The starting design is an antibody Fv, a paired heavy chain (HC) and light chain (LC), set against a thioredoxin family protein from Streptomyces. Every structure here is a model, and every verdict on binding is a prediction drawn from the modeled interface, with nothing measured.

Target sequence: MIQVTNAEQYSTPLQTNPKVVVLFTAVWCGPCKLITPEFKRLSTAPENSTIAFAAIDVDQVPAVSEKAGIRAMPTFQTYFGGDKKGELLGADPQNLRRLVNELAGV

Starting design: VH: EVQLVQSGAEVKKPGESLKISCKGSGYNFADSAIGWVRQMPGKGLEWMGIIEIKYSVTRYSPSFQGQVTISADKSISTAYLQWSSLKASDTAMYYCAREDDEIYTMAFWGQGTLVTVSS VL: DIQMTQSPSSLSASVGDRVTITCRASQSVINYLNWYQQKPGKAPKLLIYAASSLHSGVPSRFSGSGSGTDFTLTISSLQPEDFATYYCQQILGLHYTFGQGTKVEVK

Computed backbone of the complex, before any changes:
């Protein structure tokens, strides 16, 4: 799982990986704490080996969260070929798994 | 038993500095977040910001960014709210609150610190 | 930021009444909505979290409902100790926000 601490670490995975899932999070965010274990589990699951998982701390890289239009946390965004394909707001494990599975099947 | 004990009431003049405290006990202080809430006389609750103690990371409401400093000292299980230069409009009750470990919501509240700023 | 608007701002009620308070968010907060009770001179007390989950030790006459933008706190049979001010709070946005409060007064 890629830990994004600057704008280049955000842009590069999108440019170099066909399938990307991005988590926008913060260490103080209660709902983020609830879903992070599931996000980590999905990132190491063999069925998701073709997907790059990245986590972005909105306090460390605020410009990235602004560019991505983040207004809620946690926010998940999926990308295929550098194009945004999906978004999920909030800590919802069932819909997160669905979002990731949909990306895996592309 | 989880407890948050805040420092006592303060009477200050405009332009003075102030640091009020919130001491936590009955839990692992470093493993939780502490939020600060303002209540002006006769008004509602306003979220000021939050600190994740373990990492010393803060998030402020836009209305309070640059107006106050939220901090903590893990060694004495204490969070702080601090002004470098008080205004009369800072007169309010200030609450600290602790995030619950399971539901991640502010379930435990201090008793409040009344701050009065007047000439 | 997500604005939270409560209705009504105040209401008068008698013991035994069913009381309904609403909270509307300026954008969806899903179910990341809490309810607090505050009596004069006291700290807020958590009643409901996740829109509808009753916090430990809170009487079952309190219930929460709704999702998205529209939420309701209901007191099924008002008791003397329930005269207080009630606040909703969202915790989905980049900054948490409270509603302006609803004061429940004796009729």
């Amino acid at each position: 799982m890629i830990q994004v601490t600057n704008a280049e670490q955000y842009s590069t995975p999108l440019q170099t990986n066909p399938k990307v899932v991005v988590l926008f999070t913060a260490v103080w965010c209660g709902p983020c704490k609830l879903i992070t274990p599931e996000f980590k589990r999905l990132s190491t699951a063999p069925e998701n080996s073709t997907i790059a998982f990245a986590a972005i701390d909105v306090d460390q890289v605020p410009a990235v969260s602004e560019k991505a239009g983040i207004r809620a946390m946690p926010t998940f965004q999926t990308y295929f070929g550098g194009d945004k394909k999906g978004e999920l707001l909030g800590a919802d494990p069932q819909n997160l798994r669905r979002l990731v599975n949909e990306l895996a099947g592309v | 038993e989880v407890q948050l004990v805040q420092s006592g009431a303060e009477v200050k003049k405009p332009g003075e500095s102030l640091k009020i405290s919130c001491k936590g006990s009955g839990y692992n202080f470093a493993d939780s977040a502490i939020g600060w809430v303002r209540q002006m006389p006769g008004k509602g609750l306003e979220w000021m910001g939050i600190i994740e103690i373990k990492y010393s990371v803060t998030r402020y409401s836009p209305s309070f960014q640059g107006q106050v400093t939220i901090s903590a000292d893990k060694s004495i299980s204490t969070a702080y709210l601090q002004w470098s230069s008080l205004k009369a409009s800072d007169t309010a009750m200030y609450y600290c609150a602790r995030e619950d470990d399971e539901i991640y919501t502010m379930a435990f509240w201090g008793q409040g610190t009344l701050v009065t700023v007047s000439s | 930021d997500i604005q939270m608007t409560q209705s009504p701002s105040s209401l008068s009620a008698s013991v035994g009444d069913r009381v309904t308070i609403t909270c509307r968010a300026s954008q969806s907060v899903i179910n990341y909505l809490n309810w607090y009770q505050q009596k004069p001179g006291k700290a807020p007390k958590l009643l409901i979290y996740a829109a509808s989950s009753l916090h430990s030790g809170v009487p079952s006459r309190f219930s929460g409902s709704g999702s998205g933008t529209d939420f309701t706190l209901t007191i099924s049979s008002l008791q003397p100790e329930d005269f207080a001010t009630y606040y909703c709070q969202q915790i989905l946005g980049l900054h948490y926000t409270f509603g302006q409060g609803t004061k429940v007064e004796v009729k």

Numbering runs sequentially along each chain, without an antibody numbering scheme. Binder residues carry HC or LC, and all others belong to the target.

The Fv sits over the target's Trp28 loop and the helix that follows. HC Ile50, HC Glu52, HC Arg59 and LC Tyr96 surround Trp28, while HC Tyr104 lies along the helix. Salt bridges join HC Glu52 and HC Glu99 to Lys33, and HC Arg59 to Asp59. The light chain also covers Pro31 and the stretches from Ile70 to Met73 and from Leu89 to Ala91.

## HC positions 57, 59 and 99

Problem: HC Val57 touches Val27, HC Arg59 meets Trp28 and Asp59, and HC Glu99 pairs with Lys33. How does HC V57I + R59F + E99D compare with the starting design in predicted affinity?

Solution: It falls far short, and the model cannot place it with confidence. Removing one charged partner and shortening another may undermine the salt bridges, but this mutant cannot tell us which edit is responsible.

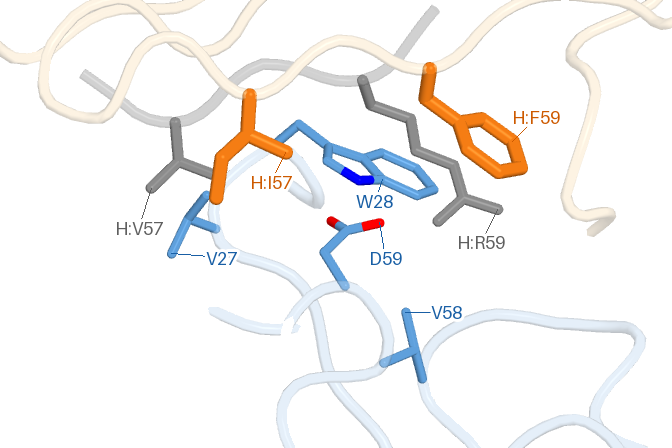
HC V57I and R59F near Val27, Trp28 and Asp59, with old side chains in gray, new ones in orange and target residues in blue. These views use one predicted model apiece and draw its polar contacts as dashes; only those that persist from model to model count as bonds in the text.

## The two CDR3 loops

Problem: HC Tyr104 rests on Gly30, Lys33 and Leu34. LC Leu92 touches Ala72 and shares a backbone hydrogen bond with Met73, while LC Leu94 contacts Ile70, Arg71 and Met73. Does HC Y104S + LC L92W + LC L94W make the binder less sticky?

Solution: Yes, it is predicted to be far less sticky, and no reliable pose emerges. Serine gives up a broad aromatic surface and the tryptophans may crowd their site, though the effects cannot be separated.

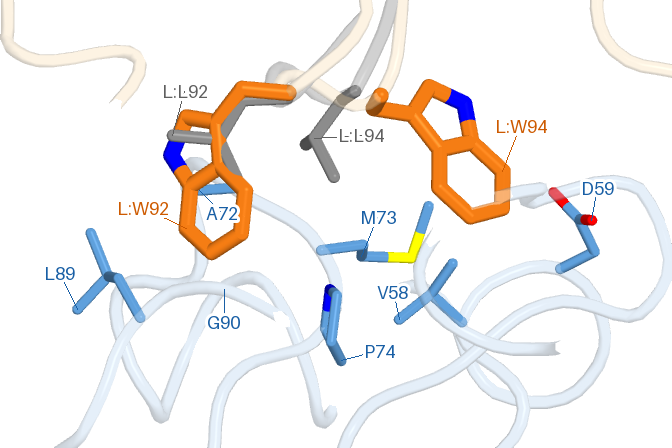
LC L92W and L94W laid onto the earlier pose, near target residues including Ala72, Met73 and Leu89.

## Glutamine at HC 99

Problem: HC Glu99 forms a salt bridge with Lys33. Is HC E99Q something I'd regret ordering?

Solution: No, predicted binding improves, and this becomes the best design so far. HC Gln99 hydrogen bonds to both Lys33 and the backbone of Trp28. An amide can donate hydrogen bonds as well as accept them, which probably suits this spot better than a charged carboxylate.

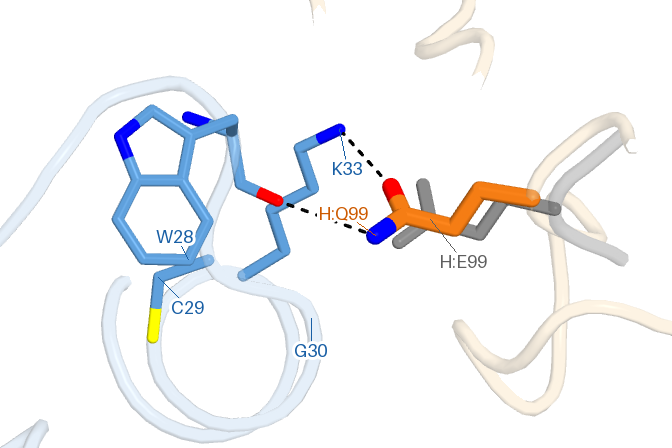
HC E99Q beside Trp28, Gly30 and Lys33.

## Aspartate at HC 52

Problem: HC Glu52 lies against Val27 and Trp28 and pairs with Lys33. Does HC E52D make a better or a worse binder?

Solution: Neither: it is computed to be comparable, and the glutamate stays. The shorter HC Asp52 keeps the contacts with Val27 and Trp28 but loses the salt bridge, suggesting that this particular bridge is dispensable.

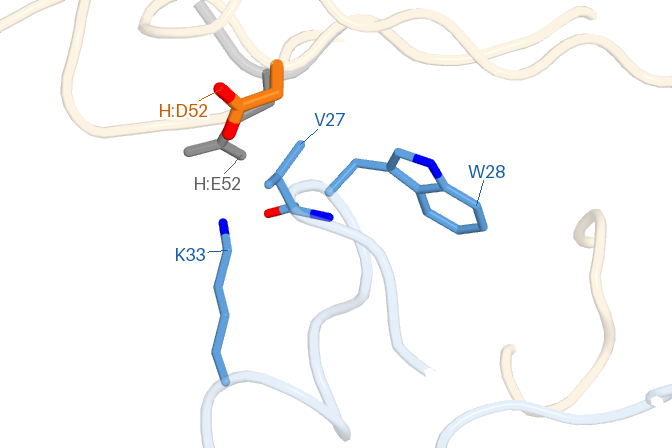
HC E52D with Val27, Trp28 and Lys33.

## Phenylalanine at HC 59

Problem: HC Arg59 leans on Trp28 and forms a salt bridge with the target's Asp59. With HC R59F alone, would the complex be more or less stable?

Solution: Much less stable, the model predicts. HC Phe59 still touches Trp28, and LC Leu94 picks up Ala72, but the salt bridge is gone. Arginine likely earns its place by offering both a flat surface for the tryptophan and a charge for the aspartate.

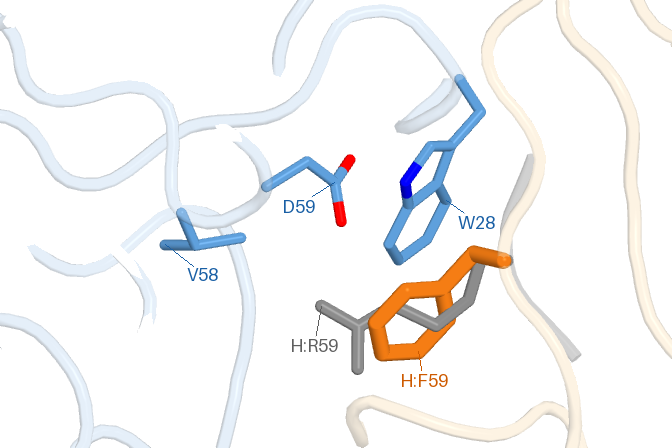
HC R59F next to the target's Trp28, Val58 and Asp59.

## Leucine at HC 50

Problem: HC Ile50 nestles against Trp28. True or false: relative to the best design so far, HC I50L would favor binding.

Solution: False; it is expected to disfavor binding strongly. HC Leu50 still meets Trp28 and LC Leu94 gains Ala72, but HC Gln99 loses its hydrogen bonds and LC Ile91 leaves Pro31. Moving the side chain's branch point seems enough to upset the fit well beyond this position.

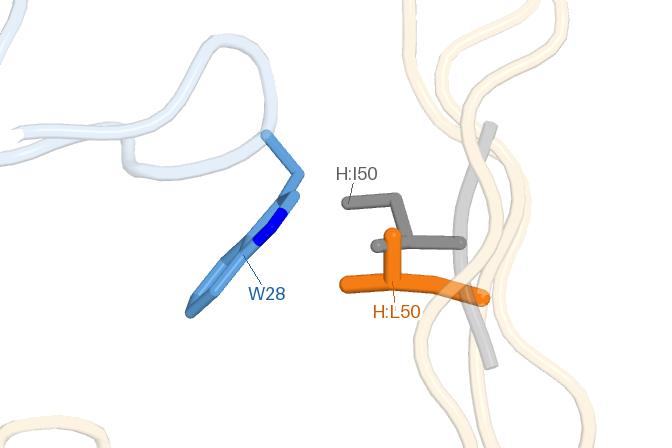
HC I50L beside Trp28.

## Asparagine at HC 52

Problem: HC Glu52 contacts Val27, Trp28 and Lys33. How does HC E52N compare with the best design so far?

Solution: Its predicted affinity is far lower, and the pose shifts. HC Asn52 hydrogen bonds to Asp59, HC Tyr55 moves to Asp57 and Gln60, and HC Ala33 meets Trp28. Meanwhile HC Tyr55 and HC Val57 let go of Val27, and HC Arg59 leaves Trp28. Since the similarly sized aspartate is tolerated, negative charge may help keep this loop in register even without a salt bridge.

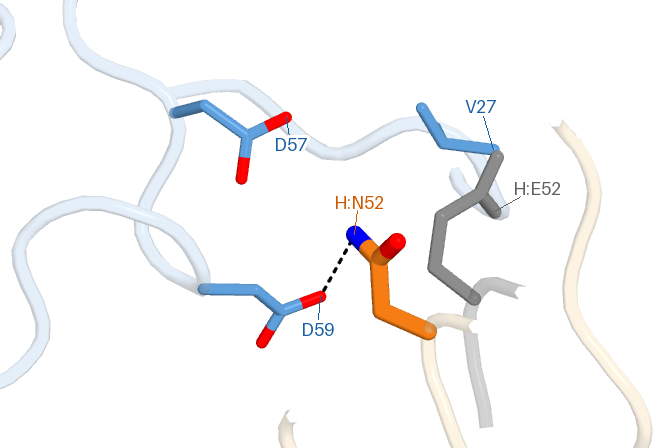
HC E52N, with the old binder laid onto the new pose, near the target's Val27, Asp57 and Asp59.

## Tryptophan at HC 52

Problem: The same glutamate sits beside Val27 and Trp28, within reach of Lys33. Does HC E52W make the binder less sticky?

Solution: Yes, far less sticky by prediction, and the model settles on no dependable pose. Tryptophan removes the charge and adds considerable bulk, either of which could be costly here.

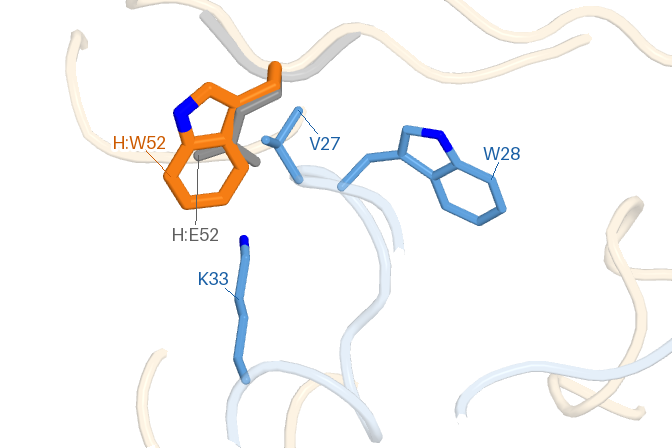
HC E52W laid onto the earlier pose, with Val27, Trp28 and Lys33.

## Aspartate at LC 32

Problem: LC Tyr32 covers Pro31, Gly90 and Ala91 and hydrogen bonds to the Ala91 backbone. Would I regret ordering LC Y32D?

Solution: No, modeled binding improves, so it joins HC E99Q in the best design so far. LC Asp32 retains only the Pro31 contact, while LC Leu94 gains Ala72. The contacts do not readily explain the improvement, though a smaller residue may let the light chain settle more comfortably.

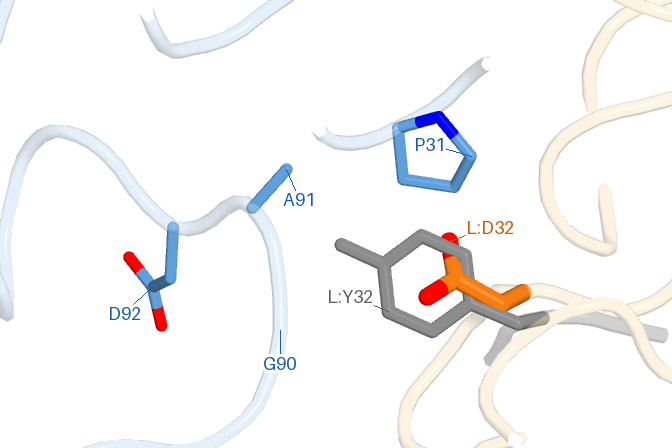
LC Y32D near the target's Pro31, Gly90, Ala91 and Asp92.

## HC position 55 with LC positions 30 and 92

Problem: In the starting pose, HC Tyr55 touches Val27, LC Ile30 touches Leu89, and LC Leu92 meets Ala72 and the Met73 backbone. Does HC Y55D + LC I30F + LC L92F give a better or a worse binder?

Solution: A better one, by prediction, and all three edits carry forward. HC Asp55 stays on Val27, and LC Phe30 lies against Ala91 and the target's Asp92. LC Phe92 keeps Ala72 and the backbone hydrogen bond while also reaching Leu89. The rings plausibly cover this largely nonpolar patch more fully, but no single edit can take the credit.

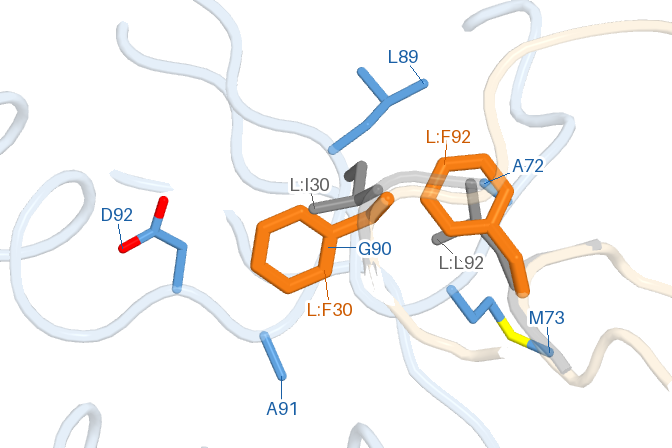
LC I30F and L92F with the target's Ala72, Met73, Leu89, Ala91 and Asp92.

## Methionine at HC 99

Problem: HC Gln99 rests against Lys33 and hydrogen bonds to it and to the Trp28 backbone. Would HC Q99M make the complex more or less stable?

Solution: Less stable, in the model. HC Met99 touches Gly30 and Lys33 without those hydrogen bonds. The HC Glu52 salt bridge and the contact between HC Asp55 and Val27 also disappear. Similar length is apparently not enough without the polar tip.

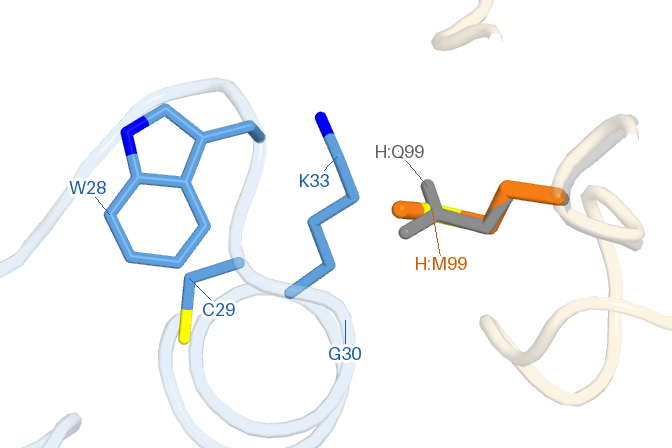
HC Q99M beside Trp28, Gly30 and Lys33.

## Threonine at HC 99

Problem: HC Gln99 spans the gap to Lys33 and the Trp28 backbone. True or false: HC Q99T would favor binding.

Solution: False; predicted binding weakens. HC Thr99 makes no lasting contact with the target, and HC Asp55 loses Val27. Threonine is polar but probably too short, so this position seems to need both reach and the right hydrogen bonding groups.

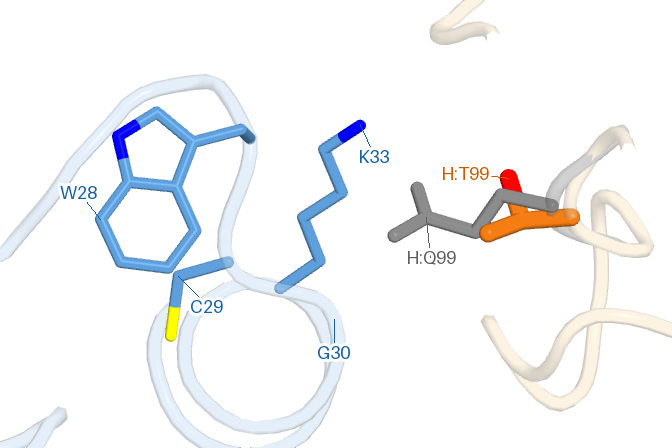
HC Q99T with Trp28, Gly30 and Lys33.

## Tryptophan at HC 33

Problem: HC Ala33 only grazes Trp28 and Lys33. How does HC A33W compare with the best design so far?

Solution: It falls well short in computed affinity. HC Trp33 does contact Trp28, but HC Glu52 loses both Trp28 and its salt bridge, and HC Asp55 comes off Val27. The large ring likely intrudes on space its neighbors need.

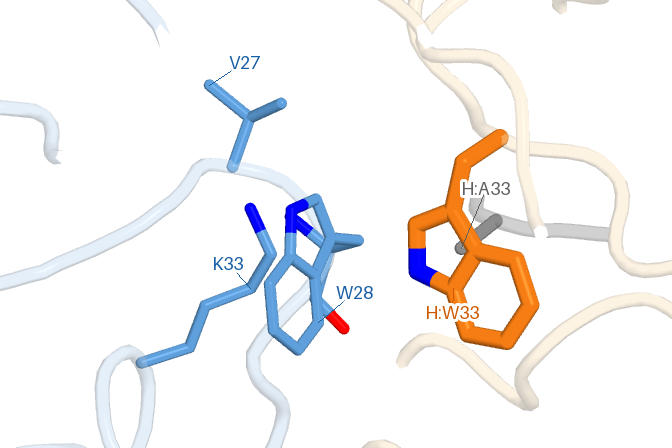
HC A33W near Val27, Trp28 and Lys33.

## Alanine at HC 58

Problem: HC Thr58 just brushes the target's Asp59. Does HC T58A make the binder less sticky?

Solution: No, it is predicted to be about equally sticky, and the threonine stays. HC Ala58 has no persistent target contact, consistent with a peripheral side chain that contributes little.

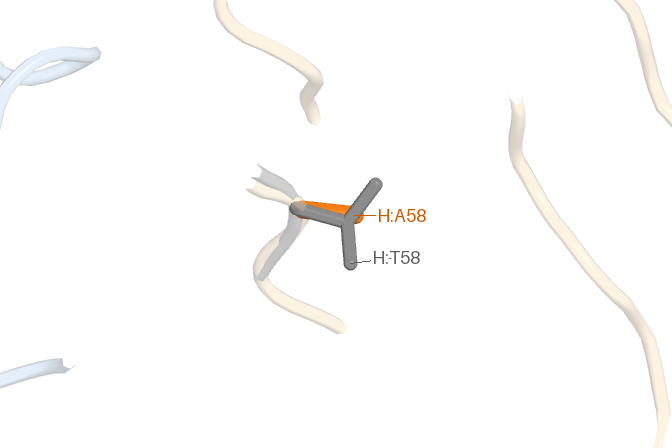
HC T58A, with no target residue close enough to be drawn.

## HC positions 57 and 58 with LC position 93

Problem: HC Val57 now touches Val27 and Asp59. HC Thr58 skims Asp59, and LC Gly93 sits at the fringe of Arg71 and Ala72. Is HC V57I + HC T58K + LC G93R an order I'd regret?

Solution: Probably; predicted binding gets much worse. HC Ile57 keeps the valine's contacts, HC Lys58 finds no steady partner, and HC Asp55 loses Val27. LC Arg93 lands close to Arg71, making repulsion between positive charges a plausible cause, though it is not tested alone.

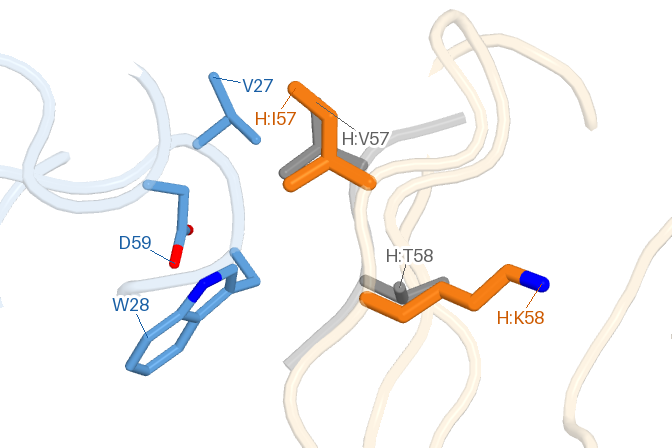
HC V57I and T58K near the target's Val27, Trp28 and Asp59.

## What this target wants

The best design overall carries HC Y55D + HC E99Q + LC I30F + LC Y32D + LC L92F. It is predicted to bind far better than the starting design, with a confidently modeled interface.

Final design: VH: EVQLVQSGAEVKKPGESLKISCKGSGYNFADSAIGWVRQMPGKGLEWMGIIEIKDSVTRYSPSFQGQVTISADKSISTAYLQWSSLKASDTAMYYCARQDDEIYTMAFWGQGTLVTVSS VL: DIQMTQSPSSLSASVGDRVTITCRASQSVFNDLNWYQQKPGKAPKLLIYAASSLHSGVPSRFSGSGSGTDFTLTISSLQPEDFATYYCQQIFGLHYTFGQGTKVEVK

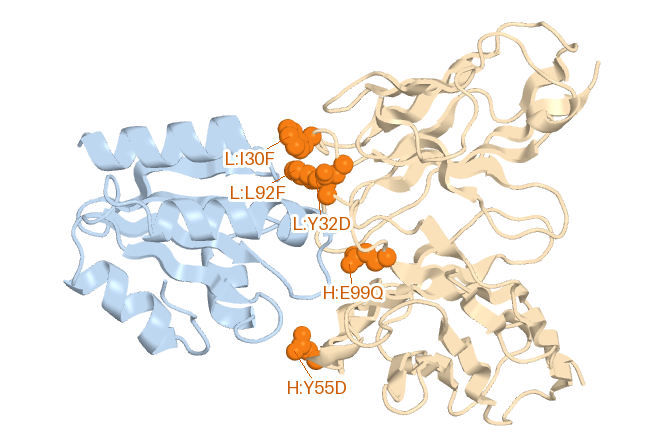
The whole final complex, with the target in pale blue, the binder in pale orange and side chains that differ from the start as orange spheres.

The predictions favor a close fit around Trp28: isoleucine at HC 50, a small residue at HC 33, and arginine at HC 59 to pair with the target's Asp59. HC 52 does best with an acid, either glutamate or aspartate. At HC 99, glutamine appears to have the reach and polarity to engage both Lys33 and the Trp28 backbone.

On the light chain, they favor aspartate over tyrosine at LC 32, beside Pro31. Phenylalanines at LC 30 and LC 92 suit the patch around Ala72, Leu89 and Ala91, although their support comes only as a package with HC Asp55. HC Tyr104, LC Ile91, LC Leu94 and LC Tyr96 supply further nonpolar contact, but none is tested individually.

The predictions argue against tryptophan at HC 33 or HC 52, removing the charge at HC 52 or HC 59, and even the modest swap to leucine at HC 50. More tentatively, they warn against placing a positive charge beside Arg71.